The target was the mitochondrial alpha-ketoglutarate-dependent dioxygenase alkB homolog 7, from a jawed vertebrate, with the sequence: MKGLLAALKRAHSLAVYICRSCHAQSIELSLKNHHELMVGSSRELLQKLGSQVEVRTGFITEEEEAALVQELEPGLKKKRYEFDHWDDAIHGYRETERLSWGPACEQILNRVRSVAFPEGSPLLGPVHILDLDKNGYIKPHVDSVKFCGSTIAGLSLLSDSIMRLVKEDHSQEWLDLLLSRRSLYIIRDQARYNYTHEILKDEDSFFNGRRVPRQRRISVICRNLPV

The starting binder was a nanobody (VHH) of 122 residues: QVQLQESGGGLVQAGGSLRLSCAVSGSIDSISSMDWYRQAPGKQRELVASLGYYGRTKYADSVKGRFTITRDNAKNTVYLQMNSLKPEDTAVYYCHARLAPRTPDSDPEDYWGQGTQVTVSS

Computed backbone of the complex, before any changes:
């Protein structure tokens, strides 16, 4: 009887381990991504949000980044950075919108759309391009729920940066995302609707106590429509 | 190709309110922002408020807290709610649309309404 119970415990532990090994490798990779790329007020928050917040490092290659920048620079460089009163949330910025792209860039955008949005989800037509000066930043805000749907996905070009999410009316619930250069971030559902998000300015740019220098940052932002 | 039709201007006492409307028709899928400009006699046309396609708003300092730009997507109509009006707000108000480039090499296009007069009496 003792030997059978011990065997059942070992078989249970092994089965849980094997089942958790396949699922735990996926969870462990996700939790490693959360630890390396995300730090939050609690582990329970990170698990609760799950795939509502993603950062995919190396989502584009150096060549793909160069292609995007080459297409965007002529339009952006015609503009001055806005450091003044025009926008309450965004400082040290210039911006444009793109509806059409050259073939190479369109393929990159299609890859973003395929991983970020449900199939058949109607998308905002113009893609938002936001160019932050090295001293630029974005204050905490929630994107319009009237004009934008449940999902925001952005490519980070040229610079690492920190995106901070803080739950509205519950400032003790927060997380920081390390947006590495050439990564894709995705914010969905509760994380999109119930959390403010911001891009930290250079002097506040610390991830898990470690300095993350800010340089000029271009984000290529795709959004879906409200249902 | 976009057509813009303003309405809602008129005479109002200082401290009063008006709501301007801009009906939008044509190729609206290309619109990247809808804006209100104004031009007082002898002055250059100036940006008053801007509404990005994704809902972000911008306001001139002179109107912050008093003016609100909104859009009704079902009616394809943009509004400028003007509260606490001052004589300095007297101007012709123009609706403006900026269209995203239709090809990778083209420039943004700008379209203007005909304007609507707002006069604020003291």
């Amino acid at each position: 009887m003792k030997g059978l119970l011990a065997a059942l415990k070992r078989a249970h532990s092994l089965a849980v381990y094997i089942c958790r090994s396949c699922h735990a490798q996926s969870i462990e990779l996700s939790l490693k991504n959360h630890h390396e790329l995300m730090v939050g007020s609690s582990r329970e928050l990170l698990q609760k949000l799950g795939s509502q917040v993603e950062v995919r490092t190396g989502f584009i290659t150096e060549e793909e980044e160069a292609a995007l920048v080459q297409e965007l620079e002529p339009g952006l460089k015609k503009k001055r950075y806005e450091f003044d009163h025009w926008d309450d949330a965004i400082h040290g910025y210039r911006e444009t919108e793109r509806l059409s792209w050259g073939p190479a860039c369109e393929q990159i955008l299609n890859r973003v759309r395929s991983v970020a949005f449900p199939e058949g989800s109607p998308l905002l037509g113009p893609v938002h391009i936001l160019d932050l000066d090295k001293n630029g930043y974005i204050k905490p805000h929630v994107d319009s729920v009237k004009f934008c749907g449940s999902t925001i996905a952005g490519l980070s070009l040229l610079s690492d940066s920190i995106m901070r999410l803080v739950k509205e009316d519950h400032s003790q619930e927060w997380l920081d995302l390390l947006l590495s250069r050439r990564s894709l971030y995705i914010i969905r559902d509760q994380a999109r609707y119930n959390y403010t998000h911001e891009i930290l300015k250079d002097e506040d740019s610390f991830f898990n106590g470690r300095r993350v220098p800010r340089q000029r940052r271009i984000s290529v932002i795709c959004r879906n429509l409200p249902v | 190709q976009v057509q813009l039709q303003e309405s809602g201007g008129g005479l109002v006492q200082a401290g009063g309110s008006l709501r301007l409307s801009c009906a939008v028709s044509g190729s609206i899928d290309s619109i990247s922002s809808m804006d209100w400009y104004r031009q007082a006699p002898g002055k250059q046309r100036e940006l008053v408020a801007s509404l990005g396609y994704y809902g972000r708003t911008k306001y001139a300092d002179s109107v912050k807290g008093r003016f609100t730009i909104t859009r009704d997507n079902a009616k394809n109509t943009v509004y400028l709610q003007m509260n606490s009006l001052k004589p300095e707000d007297t101007a012709v108000y123009y609706c403006h649309a900026r269209l995203a480039p239709r090809t990778p090499d083209s420039d943004p296009e700008d379209y203007w309404g005909q304007g609507t007069q707002v006069t604020v009496s003291s």

The site lay across several strands of the target and their adjoining loops. The strands presented the acidic E95 and E97 together with Y93, H128 and R223. The loops supplied further acids, D87 and D88, and nonpolar surface at W86, I90, L99, W101, L124, P126 and F147. The starting nanobody reached this site with all three complementarity-determining regions (CDRs) and part of its framework.

Each candidate was made from the best design so far, termed the template, and compared with it. Residues were numbered sequentially along each chain, without an antibody numbering scheme. All structures and binding outcomes were computational predictions, not experimental measurements.

## Candidate 1: S30N and Y53F

The first candidate combined S30N in CDR1 with Y53F in CDR2, and it ranked better than the starting design. Binder Y53 had rested against target L124 and P126. Phenylalanine kept these contacts and also lay against target E97 and H128, suggesting that the ring settled more fully into the site without its hydroxyl group. Binder position 30 only grazed target L99, whether as serine or asparagine. The contacts changed at position 53, but neither substitution was tested alone, so the gain could not be assigned. Both entered the template.

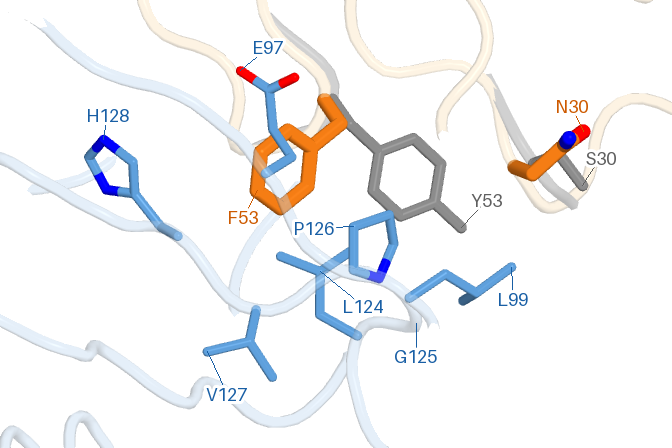
Y53F and S30N, with old side chains in gray, new ones in orange and target residues, including E97, L99, L124, P126 and H128, in blue. In every panel, a dashed line is a polar contact in that particular model; only those that persist from model to model count as bonds in the text.

## Candidate 2: R56F and P104R

With R56F in CDR2 and P104R in CDR3, computed binding went down sharply. In the template, binder R56 formed a salt bridge with target D87 and leaned on I90, while binder P104 sat against target S100 and W101. The candidate could not be placed reliably on the target, so its contacts were unknown. Phenylalanine cannot form a salt bridge, and arginine is a long, charged replacement for a compact proline ring. Either change could have been responsible, and neither was kept.

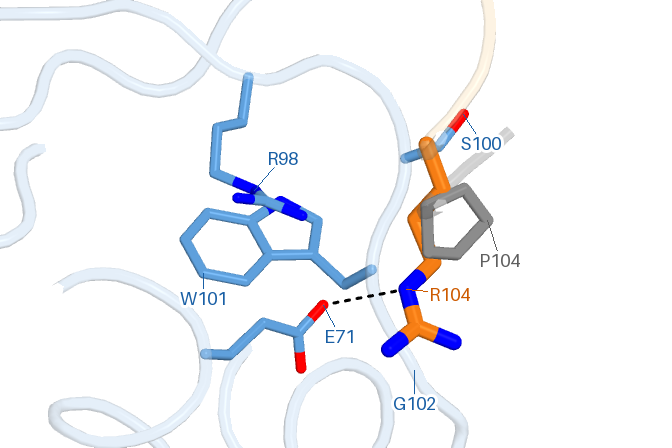
P104R with target E71, R98, S100, W101 and G102.

## Candidate 3: D29L

The CDR1 substitution D29L was predicted to be harmful. Aspartate and leucine alike made only glancing contact with target P126, so the new hydrophobic side chain found little to bury itself against. Elsewhere, binder N30 came to rest on target L99, and binder D107 gained a salt bridge with target K78. These apparently favorable changes did not explain the poorer result. The template retained D29.

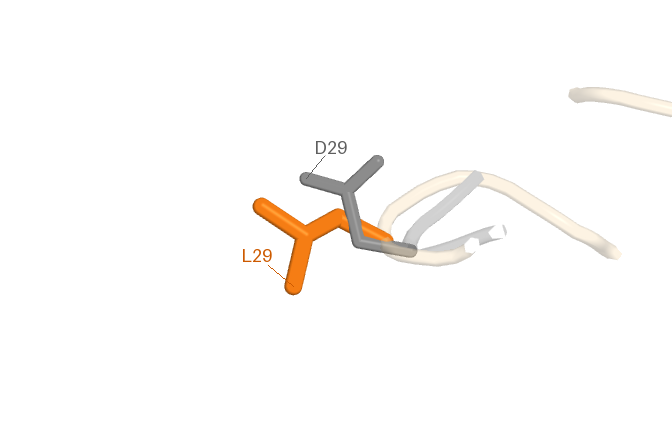
D29L, with no target residue near enough to be drawn.

## Candidate 4: G55A and P104R

Pairing G55A in CDR2 with P104R in CDR3 gave a candidate that ranked far worse. Binder G55 had lain at the margin of target S144 and F147, and P104 against target S100 and W101, but no dependable arrangement emerged for their replacements. P104R had now appeared in two large losses, which cast suspicion on it without isolating it. Alanine might also have been disruptive, since even a methyl group restricts the backbone conformations open to glycine. The template was unchanged.

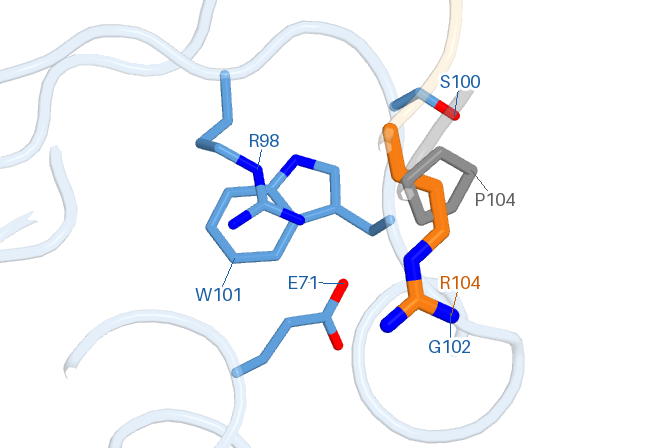
The P104R substitution beside target S100, W101 and G102, with target E71 and R98 also shown.

## Candidate 5: G55P

G55P, made alone in CDR2, left the modelled interaction much weaker. The glycine had only brushed target S144 and F147, yet with proline in its place the binding mode became uncertain. So large an effect from so lightly engaged a residue suggested a need for backbone freedom or for very little bulk, both of which proline would deny. The same reasoning could apply to G55A, so the preceding loss could not safely be blamed on P104R. Glycine was retained.

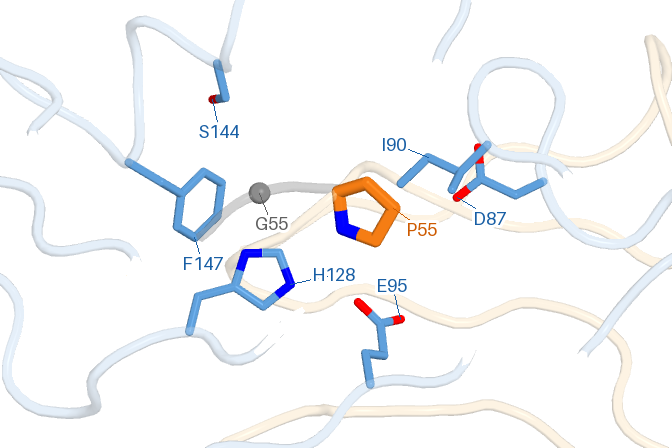
G55P, laid onto the template's pose, among target D87, I90, E95, H128, S144 and F147.

## Candidate 6: R102Y

The CDR3 substitution R102Y was predicted to be harmless, though it brought no clear benefit. Binder R102 had a backbone hydrogen bond to target S100, which tyrosine preserved while adding contact with target L99. A bond made through the main chain can survive a change of side chain, which probably accounted for the tolerance. The template kept its arginine.

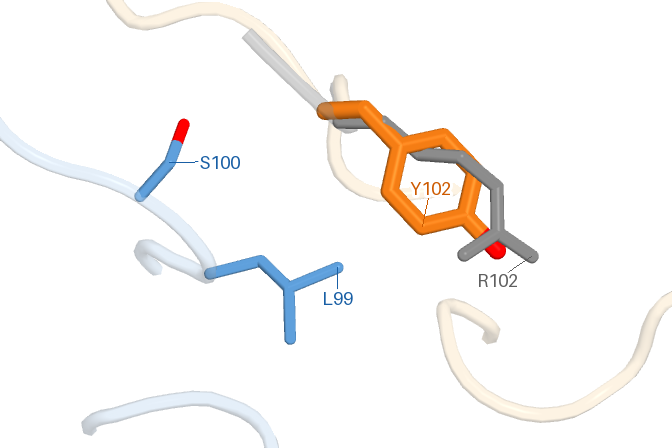
R102Y next to target L99 and S100.

## Candidate 7: S32R and Y59R

Introducing S32R in CDR1 and Y59R in CDR2 was expected to reduce affinity greatly. Binder S32 had fitted against target E97 and hydrogen-bonded to it, whereas binder Y59 merely skirted target H85 and W86. The modelled complex was too uncertain to assign contacts to either arginine. Although a positive charge near E97 might seem suitable, arginine may have been too large for the space that serine occupied. A contribution from Y59R could not be excluded, and both substitutions were dropped.

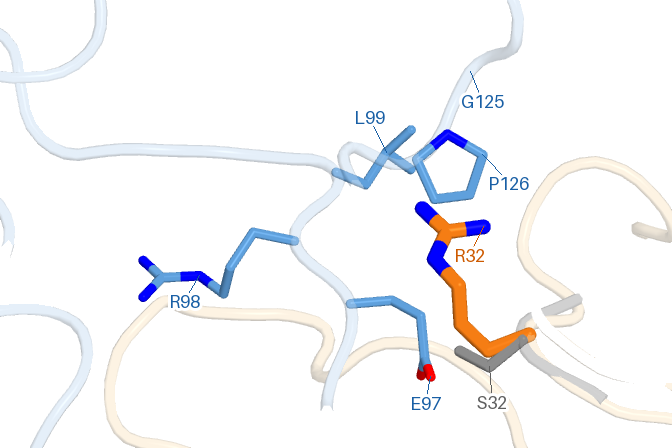
S32R, superimposed on the template's pose, with target E97, R98, L99, G125 and P126.

## Candidate 8: T103N

Computed binding went up with T103N in CDR3. Threonine had made a backbone hydrogen bond to target S100, whereas asparagine was only in light contact with that residue, so the contacts did not account for the gain. Asparagine lacks threonine's beta branch and accepts a wider range of backbone angles, which may have suited the loop, although this remained conjecture. T103N was carried forward.

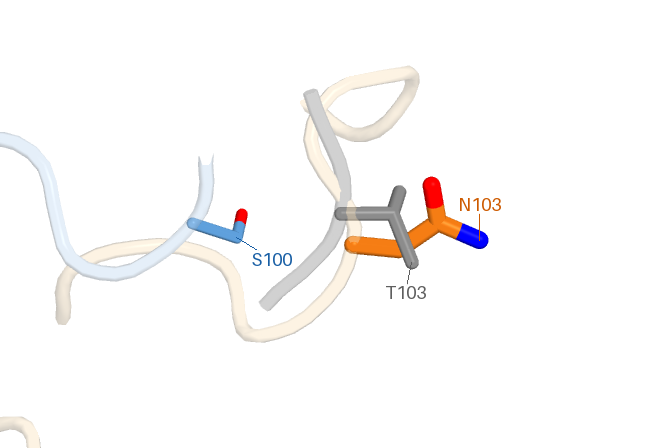
T103N beside target S100.

## Candidate 9: G52R

G52R in CDR2 made the modelled interaction stronger. Glycine had no persistent contact with the target, but arginine formed salt bridges with target E95 and E97. Binder K58 also gained a hydrogen bond to target Y93. Residues two apart on a strand point to the same side, so these glutamates offered a concentrated negative patch. The benefit plausibly came from reaching that patch with a long, positive side chain from a previously unused position. The substitution joined the template.

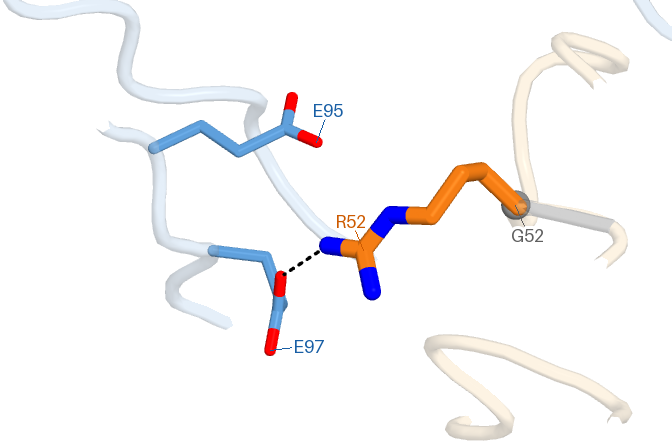
G52R with target E95 and E97.

## Candidate 10: Y54Q

The candidate carrying Y54Q in CDR2 ranked worse. Tyrosine had hydrogen-bonded to target E95 and lain against target H128 and R223. Glutamine kept only the contact with R223, and binder L51 also lost its packing against target F147. Glutamine can form hydrogen bonds, but it apparently could not reproduce the combination of a broad, rigid ring and a polar tip. Y54 stayed in the template.

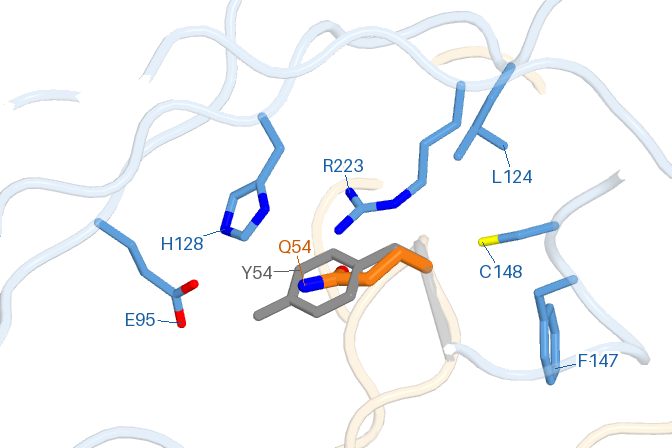
Y54Q among target E95, L124, H128, F147, C148 and R223.

## Candidate 11: F53E

F53E, at the neighboring CDR2 position, was predicted to be very harmful. The phenylalanine ring had nestled among target E97, L124, P126 and H128, and no trustworthy placement was obtained with glutamate. The substitution presumably removed hydrophobic packing while bringing a negative charge close to target E97. This reading agreed with the earlier designs, in which tyrosine and phenylalanine were both accommodated. F53 was retained.

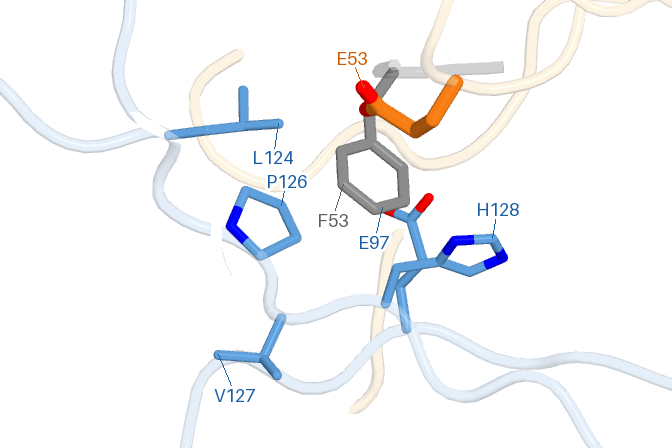
F53E with target E97, L124, P126, V127 and H128.

## Candidate 12: N30Y and R56L

When N30Y in CDR1 was combined with R56L in CDR2, the modelled interaction became weaker. Binder N30 had only skimmed target L99 and P126, and tyrosine made fuller contact with L99. In this template, binder R56 formed a salt bridge with target D88, hydrogen-bonded to Y93 and rested on I90, whereas leucine kept just a marginal contact with I90. Loss of the polar interactions was the likelier cause, consistent with the result for the pair containing R56F, although position 56 was never changed alone. Neither substitution was adopted.

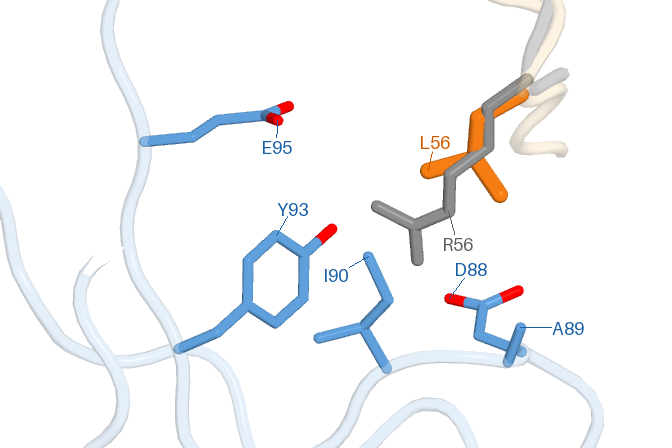
R56L with target D88, A89, I90, Y93 and E95.

## Candidate 13: R98K

The conservative substitution R98K in the binder's CDR3 left computed binding about the same. Arginine had no consistent target contact in the template. Lysine formed a salt bridge with target E97 but also approached the positively charged target K79, so attraction and repulsion may have offset each other. The template was not altered.

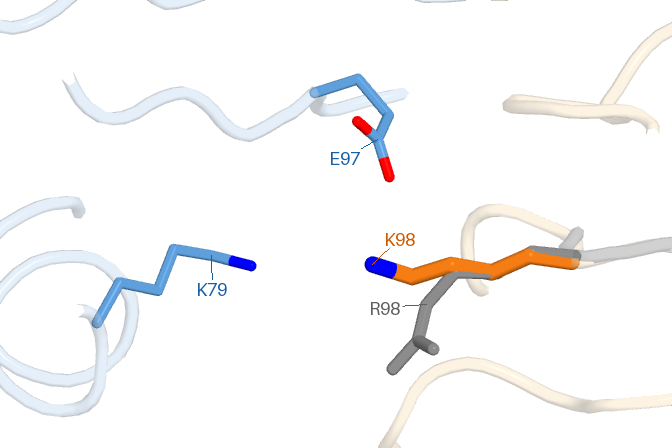
Binder substitution R98K with target K79 and E97.

## Candidate 14: R98K and P108E

R98K together with P108E, both in CDR3, ranked about level with the template. Neither original residue had engaged the target steadily. Binder E108 formed a salt bridge with target K79 but lay near the like-charged target E97, while binder K98 was again close to K79 and this time lacked the bridge to E97. With opposite charges so near each other on the target, a new charge of either sign seemed to incur a cost along with any benefit. The pair was not carried forward.

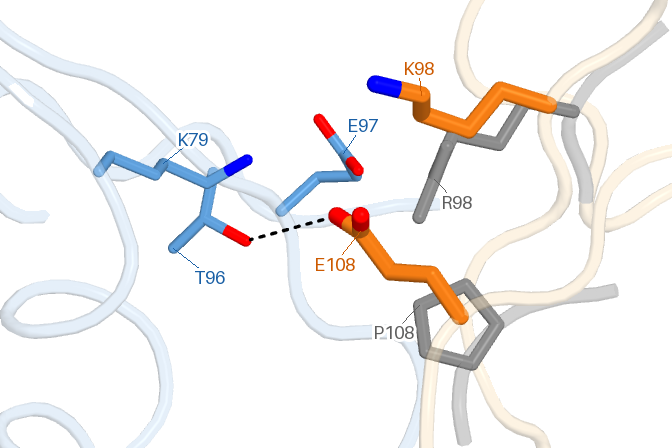
P108E and R98K with target K79, T96 and E97.

## The resulting design

Candidate 9, carrying S30N, G52R, Y53F and T103N, was the best design overall. It ranked far better than the starting nanobody, and its interface was predicted with confidence.

Its sequence was: QVQLQESGGGLVQAGGSLRLSCAVSGSIDNISSMDWYRQAPGKQRELVASLRFYGRTKYADSVKGRFTITRDNAKNTVYLQMNSLKPEDTAVYYCHARLAPRNPDSDPEDYWGQGTQVTVSS

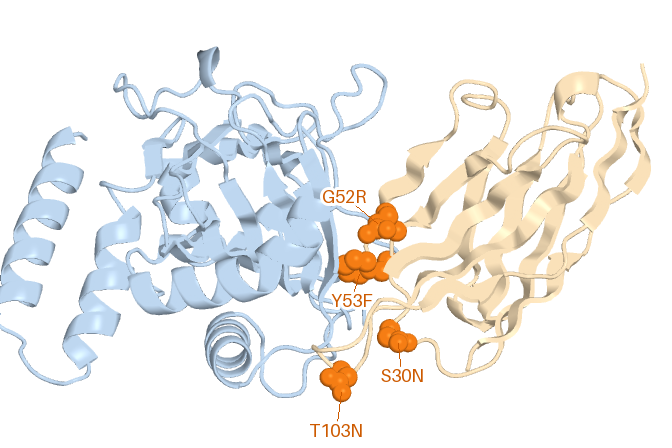
The whole final complex, with the target in pale blue, the binder in pale orange and the side chains that differ from the start as orange spheres.

The predictions favored an interface carried mainly by CDR2, with positive charge directed at the target's acids and aromatic rings alongside. They supported arginine at binder position 52 to bridge target E95 and E97, a nonpolar ring at 53 against target L124, P126 and H128, and tyrosine at 54 to bond with target E95 while covering H128 and R223. Glycine was preferred at 55. Arginine at 56, engaging target D88, I90 and Y93, also appeared valuable, though only on the evidence of paired substitutions.

Around this core, the favored design kept a small hydrogen-bonding residue, binder S32, at target E97, and placed binder L51 and R71 against target F147. CDR3 held target S100 through backbone hydrogen bonds and set P104 against target W101. Arginine and tyrosine served about equally at binder position 102, while asparagine was preferred to threonine at 103 and aspartate to leucine at 29, for reasons the contacts did not reveal.

The predictions argued against an acid at binder position 53, loss of the ring at 54 and proline at 55, and less certainly against hydrophobic residues at 56 or arginine at 32 or 104. New salt bridges brought no computed gain where a like charge lay close by, as between target K79 and E97. Added charge was favored where it met the paired glutamates E95 and E97 from a position that had no contact to lose.